# A helical minibinder against a DUF4252 domain

The binder covered a stretch of β-sheet and the adjoining helices and loops of a DUF4252 domain-containing protein from Bacteroidia. This surface mixed aromatic and aliphatic side chains with polar and charged ones.

Target sequence: MKFQNIKIKLLLFAVLVSTCTSVHAQINWIKTKSKKSKISFELPEKPNIRNQELNSIKSEIFSHRDAANIFGIVASDFSAIDVDFNHSDPSEYYEQMKEGSLLSSDAILISEQSVVYKKLLGKEIVYTMMLGKHEYTYFKRFFFKDQFIYQFTIGGPTRMKQVLLDKKMLFFNSIQFE

Starting binder, 65 residues: MEEEIEELYIKLLIDNTFVMTYALEVGEDDEKVKKKMKKTEKKFDKVLNYIKKLMKIQKKLKKLQ

A model of the two together, with the target as the first chain:
Amino acid sequence: MKFQNIKIKLLLFAVLVSTCTSVHAQINWIKTKSKKSKISFELPEKPNIRNQELNSIKSEIFSHRDAANIFGIVASDFSAIDVDFNHSDPSEYYEQMKEGSLLSSDAILISEQSVVYKKLLGKEIVYTMMLGKHEYTYFKRFFFKDQFIYQFTIGGPTRMKQVLLDKKMLFFNSIQFE
Amino acid sequence: MEEEIEELYIKLLIDNTFVMTYALEVGEDDEKVKKKMKKTEKKFDKVLNYIKKLMKIQKKLKKLQ
């Protein structure tokens, strides 16, 4: 009950405070759910939502930009094309999607890796580009599911990469597929 | 050959989706970016329509066999 019990209680309190701060950081984020695109995710604020159709591919585009970060979600519906991404080997398509993301000519690939998210295979790339005089870092995840291709992007100034990494984890871990 | 044409078609459709992500990353309201995107969309549309026509012709020829 003496000194040993006080140390254990302080340790338990520190663990509890640590978990509570993580929950409070997520409370201010707003959930967006799209039945059309069969996804949901969380952003710091309501996104700007736009729909676009190019060459029979219908895309729903969600964006949010503030002073620190850029968030982008693109859900492209390939239902007009007879394709089932669930039962295809998408490895060549992931390579193409990586190359397409770097098409800005100023983008430098930093890393790439396969990811498994809630039993869905995807790919994550990290790249940089110069926006004006400042370097930005982007984290992008690609997923193929059913007749959809999904792209999830978060970016920010490279100088503030730790803030970007914290928000990346919140954003990417909020993604749900229907 | 027909498998290769179908693969090219799908790849071109996938490439088309990246124009939208680029605009989000650099700012979709930029006038220069909007003009570049519009030109790219027109070029992709023409190429994809041509490929789509080739795929239809290929299917018709296969039925005649």

Helix 1 of the binder made most of the contacts, with a few more from the following loop and helix 2. All structures and outcomes here came from a model's predictions, and none was measured in an experiment. Each candidate was built on the best design so far and compared with it.

## The middle and end of helix 1

The first candidate combined F18E and E25R and was predicted to weaken binding. F18 had rested on target M97, G100 and Q151, while E25 had formed a salt bridge with target K140. The model could not place the new binder reliably. Burying a carboxylate at 18 or bringing a positive charge toward that lysine could each have been costly.

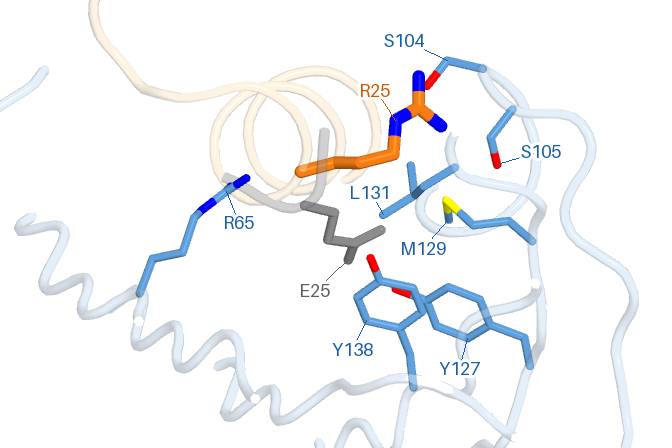
E25R near target R65, Y127, M129 and Y138, with the old side chain gray, the new one orange and target residues blue. Each close-up shows one of several predicted models, with close polar atoms joined by dashes; the text goes by what most predictions agree on, which may be fewer bonds.

With F18A, E25F and T40L, predicted affinity rose. A18 still touched target M97 and G100. F25 gave up the salt bridge and lay against G72, V74 and T153 of the target's sheet, a plausible seat for a nonpolar ring. L40 only grazed target L103 and S104. All three changes were carried forward, their separate contributions unknown.

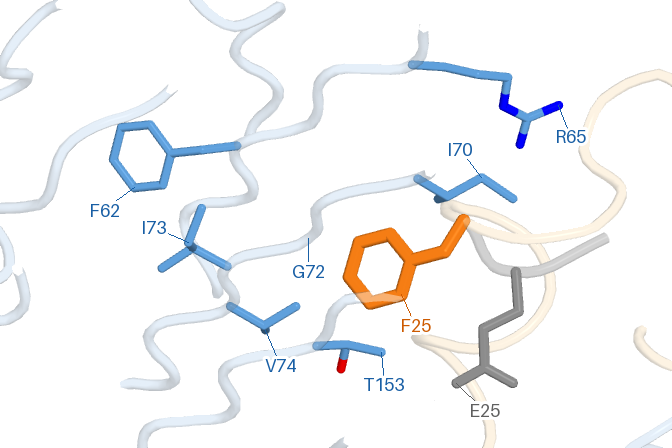
E25F beside target R65, G72, V74 and T153.

D15K alone was predicted to strengthen binding and was kept. The aspartate had sat close to the like charge of target E99. The lysine formed a salt bridge with that glutamate and leaned on target Q96, so the gain probably came from turning repulsion into attraction.

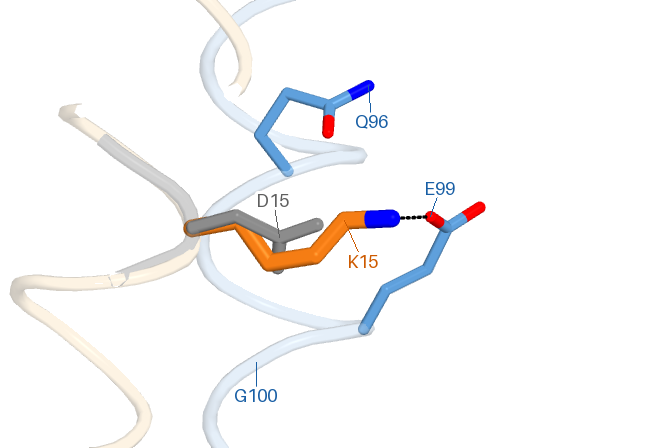
D15K with target Q96, E99 and G100.

## Helix 2 and the first half of helix 1

V47I left predicted affinity about the same and was not retained. Neither side chain made consistent contact with the target, so the extra methylene had little to act on.

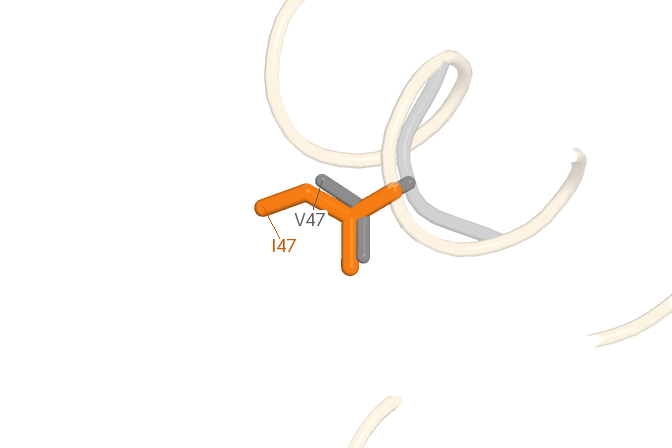
V47I, with no target residue close enough to be drawn.

The pair E7W and F44E was predicted to impair binding and was dropped. Tryptophan lay against target E92 and Y93 but lacked the hydrogen bond that E7 had made to the tyrosine. F44 had packed against target L103, which glutamate hardly reached. Losing either the bond or the nonpolar cover may have outweighed removing the like charge near E92.

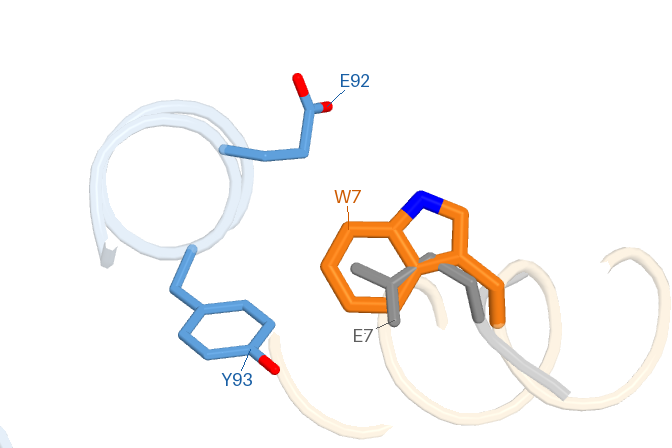
E7W next to target E92 and Y93.

Predicted affinity fell sharply with I14N, K15R and L24K, and no reliable pose emerged. I14 had nestled among target F78, Y93, M97, F144 and I149, and L24 had rested on target I61. Arginine preserved the charge at 15, so polar groups at the two nonpolar sites were the likelier cause. None of the changes was kept.

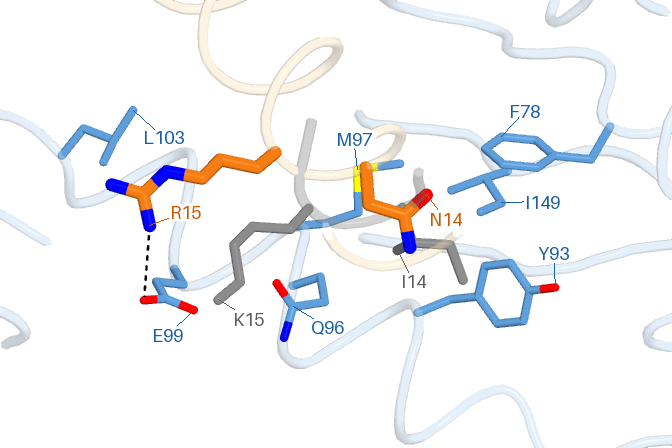
I14N and K15R amid target F78, Y93, M97, E99 and I149.

## Helix 2 and the connecting loop

D45T made no appreciable difference to predicted binding and was set aside. The aspartate's hydrogen bond to target N55 gave way to a glancing contact, suggesting that the bond was worth little.

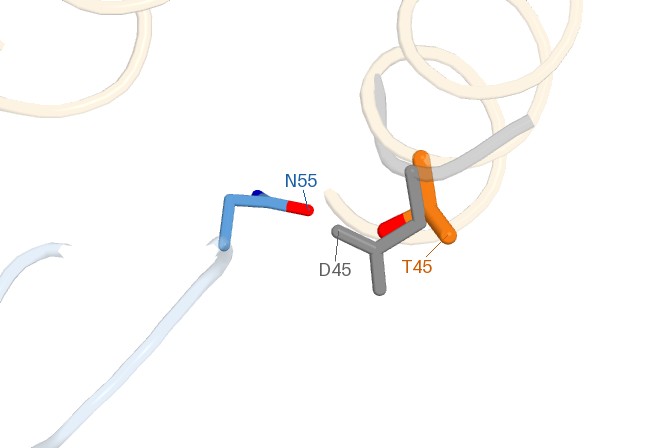
D45T beside target N55.

E28M with E41L also left predicted affinity roughly unchanged, and neither was adopted. M28 lost the glutamate's salt bridge to target R50 and only brushed target R65. Position 41 went from a faint contact with target L54 to no lasting contact. Neither new side chain found a nonpolar surface to settle on.

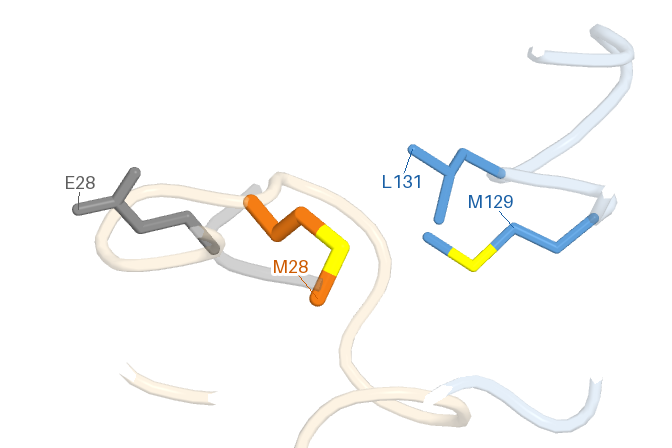
E28M near target M129 and L131, with the old binder laid onto the new pose.

D45E was predicted to be neutral and was not kept. It preserved the charge but, like threonine, lost the hydrogen bond to target N55, again implying that the bond was dispensable.

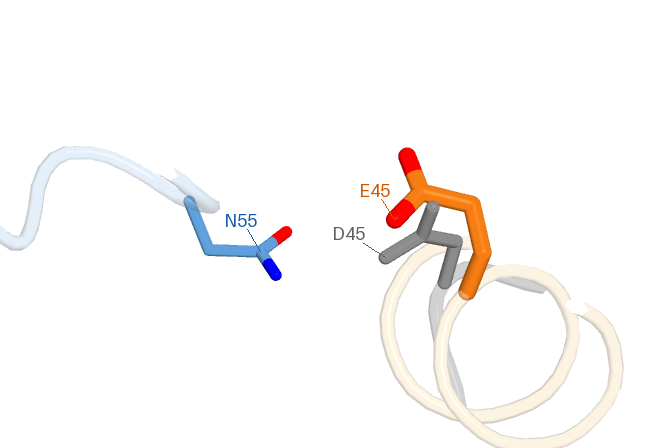
D45E beside target N55.

## The contact face of helix 1

Together, A18R, T21E and E41D were predicted to weaken binding and were discarded. R18 reached beyond alanine's contacts to target S101, F142 and Q151 and hydrogen-bonded to the backbone of target M97. E21 exchanged threonine's hydrogen bond to target Q151 for one to T153 and a salt bridge with K140. D41 made no stable contact. The new interactions may not have repaid the cost of removing water from two charged groups.

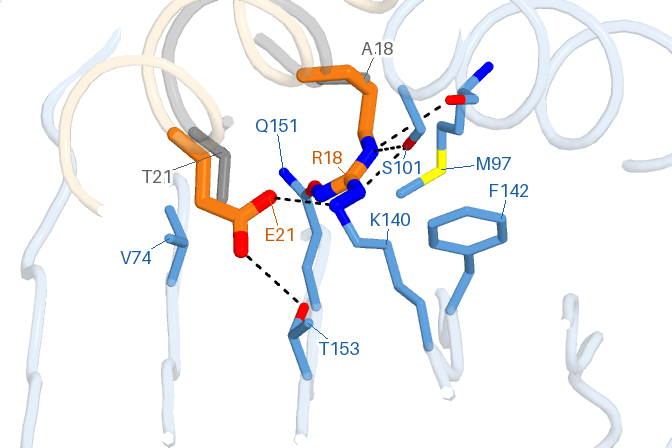
A18R and T21E among target M97, K140, F142, Q151 and T153.

Predicted affinity also fell with K15F and A18F, so neither was retained. F15 spread over target Q96, E99, G100 and L103 but could not form the salt bridge. F18 added contacts with target F142, I149 and Q151, while binder K11 lost its salt bridge to target E92. Lost charge pairing or crowding at 18 could explain why more contact did not help.

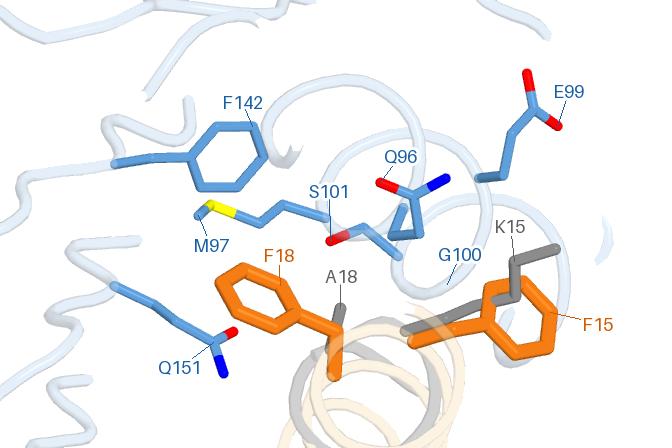
K15F and A18F with target Q96, M97, E99, G100 and F142.

The candidate carrying I14A, F25W and E28K was predicted to impair binding and was dropped. Of isoleucine's hydrophobic partners, A14 retained only target M97. W25 stayed on target I70 but left G72 for M129, Y138 and T153, and K28 lost the salt bridge to target R50. Since that bridge had been lost before without evident cost, the vacated pocket at 14 was a stronger suspect, though tryptophan may have contributed.

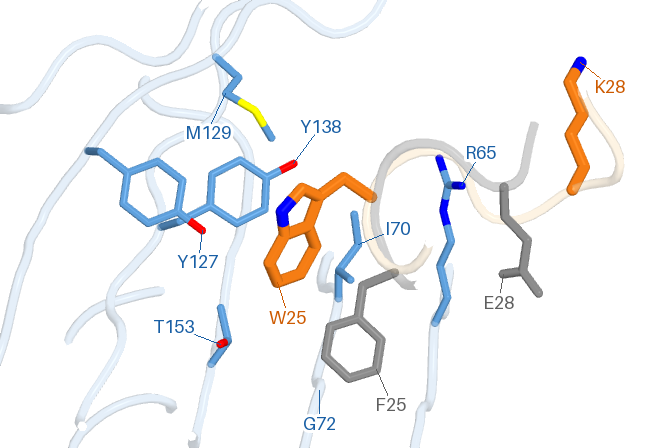
F25W and E28K near target R65, I70, M129 and Y138.

I10R, L13Y and D45K lowered predicted affinity and were not adopted. R10 hydrogen-bonded to the backbone of target D82 but no longer packed on Y93. Y13 bonded to the backbone of target N55 and lost leucine's contact with F78, while K45 scarcely touched N55. Position 45 had tolerated other changes, so lost packing against the two aromatic rings seemed the likelier explanation.

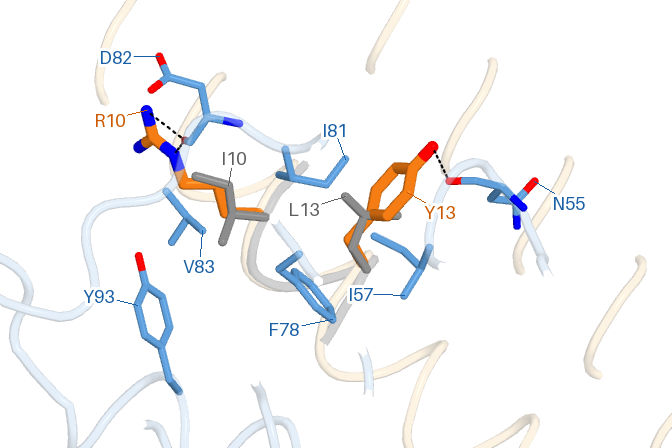
I10R and L13Y with target N55, F78, D82, V83 and Y93.

## Helix 1 and its turn into the loop

V19A with G27P was predicted to improve binding, and both were carried forward. A19 stayed against target G100 but gave up valine's contact with L103. P27 lightly touched target R65, and binder V26 gained a backbone hydrogen bond to that arginine. Alanine may have suited the close approach of the helices, and proline may have stiffened the loop, but neither was tested alone.

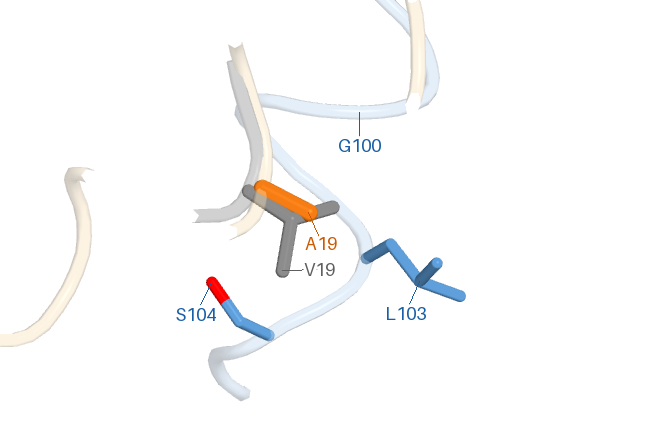
V19A facing target G100, L103 and S104.

Predicted affinity held about level with L13N and T17I, which were not kept. N13 lost contact with target I81, stayed on I57 and F78, and hydrogen-bonded to N55. I17 extended threonine's packing on target F78 to L54 and I57. A gain at one site might have offset a loss at the other.

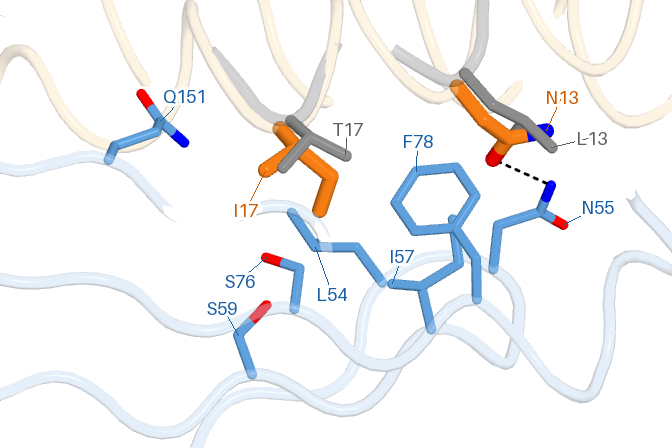
L13N and T17I near target L54, N55, I57 and F78.

T17V, Y22N and V26L raised predicted affinity and were all retained. V17 replaced a hydroxyl with a methyl and touched target I57 as well as F78. Tyrosine at 22 had lain against target S104, S105 and M129, whereas asparagine hydrogen-bonded to target S104, Y127, K140 and the backbone of S101. L26 kept the backbone bond to target R65 and took over packing on S105 and M129. The changes may have complemented one another, pairing a small amide with polar groups while leucine covered the methionine.

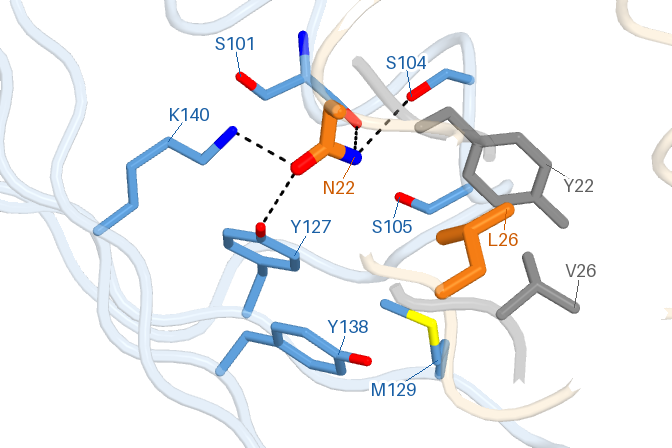
Y22N and V26L among target S101, S104, S105, Y127, M129 and K140.

N22Q, L24Y and M37F produced no clear shift in predicted binding and were set aside. Q22 kept the hydrogen bonds to target Y127 and K140 but lost those to S101 and S104. Y24 stayed on target R50 and I61, trading a backbone bond to R65 for a hydrogen bond to Q52. F37 touched target S104 as methionine had. The candidate largely preserved or exchanged contacts, consistent with the flat result.

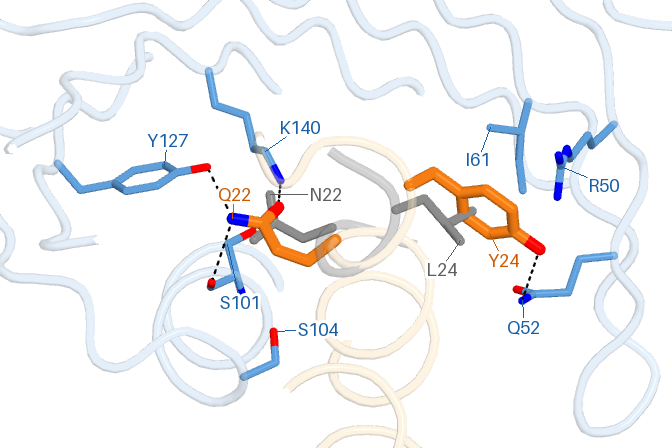
N22Q and L24Y with target R50, Q52, I61, Y127 and K140.

## What the target wanted from a binder

The best design overall carried D15K, T17V, F18A, V19A, Y22N, E25F, V26L, G27P and T40L. It was predicted to bind far more strongly than the starting design, with a confidently modelled interface.

Final binder: MEEEIEELYIKLLIKNVAAMTNALFLPEDDEKVKKKMKKLEKKFDKVLNYIKKLMKIQKKLKKLQ

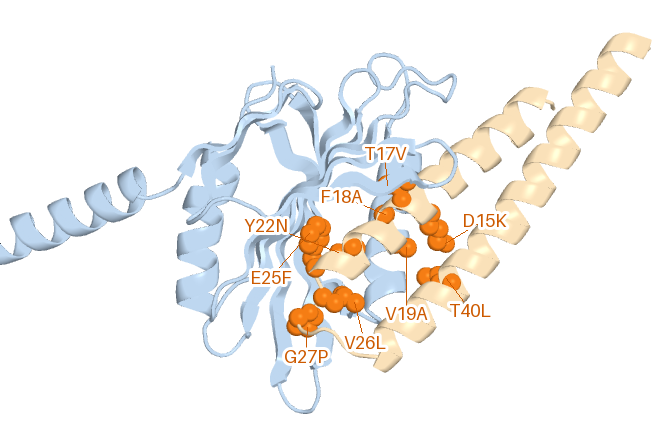
The final complex, with the target pale blue, the binder pale orange and side chains that differ from the start as orange spheres.

The predictions favored a nonpolar face on helix 1, with binder I10, I14 and V17 covering the target patch formed by I57, F78, Y93, M97 and I149. They favored alanines at 18 and 19 against target G100, and phenylalanine at 25 over target G72 and V74. Binder L26 and P27 covered target M129, while L40 and F44 rested on target L103.

Polar side chains were favored where suitable partners lay close: lysine at 15 opposite target E99, threonine at 21 by target Q151, and an amide at 22 near target Y127 and K140. Only the lysine's benefit was isolated, and the other preferences rested on grouped changes.

The predictions argued against shrinking I14 or making it polar, placing charges at 18, 21, 24 or 44, and adding bulk merely to gain contact. Changes at binder 41, 45 and 47, on or beyond the rim of the interface, offered no predicted gain.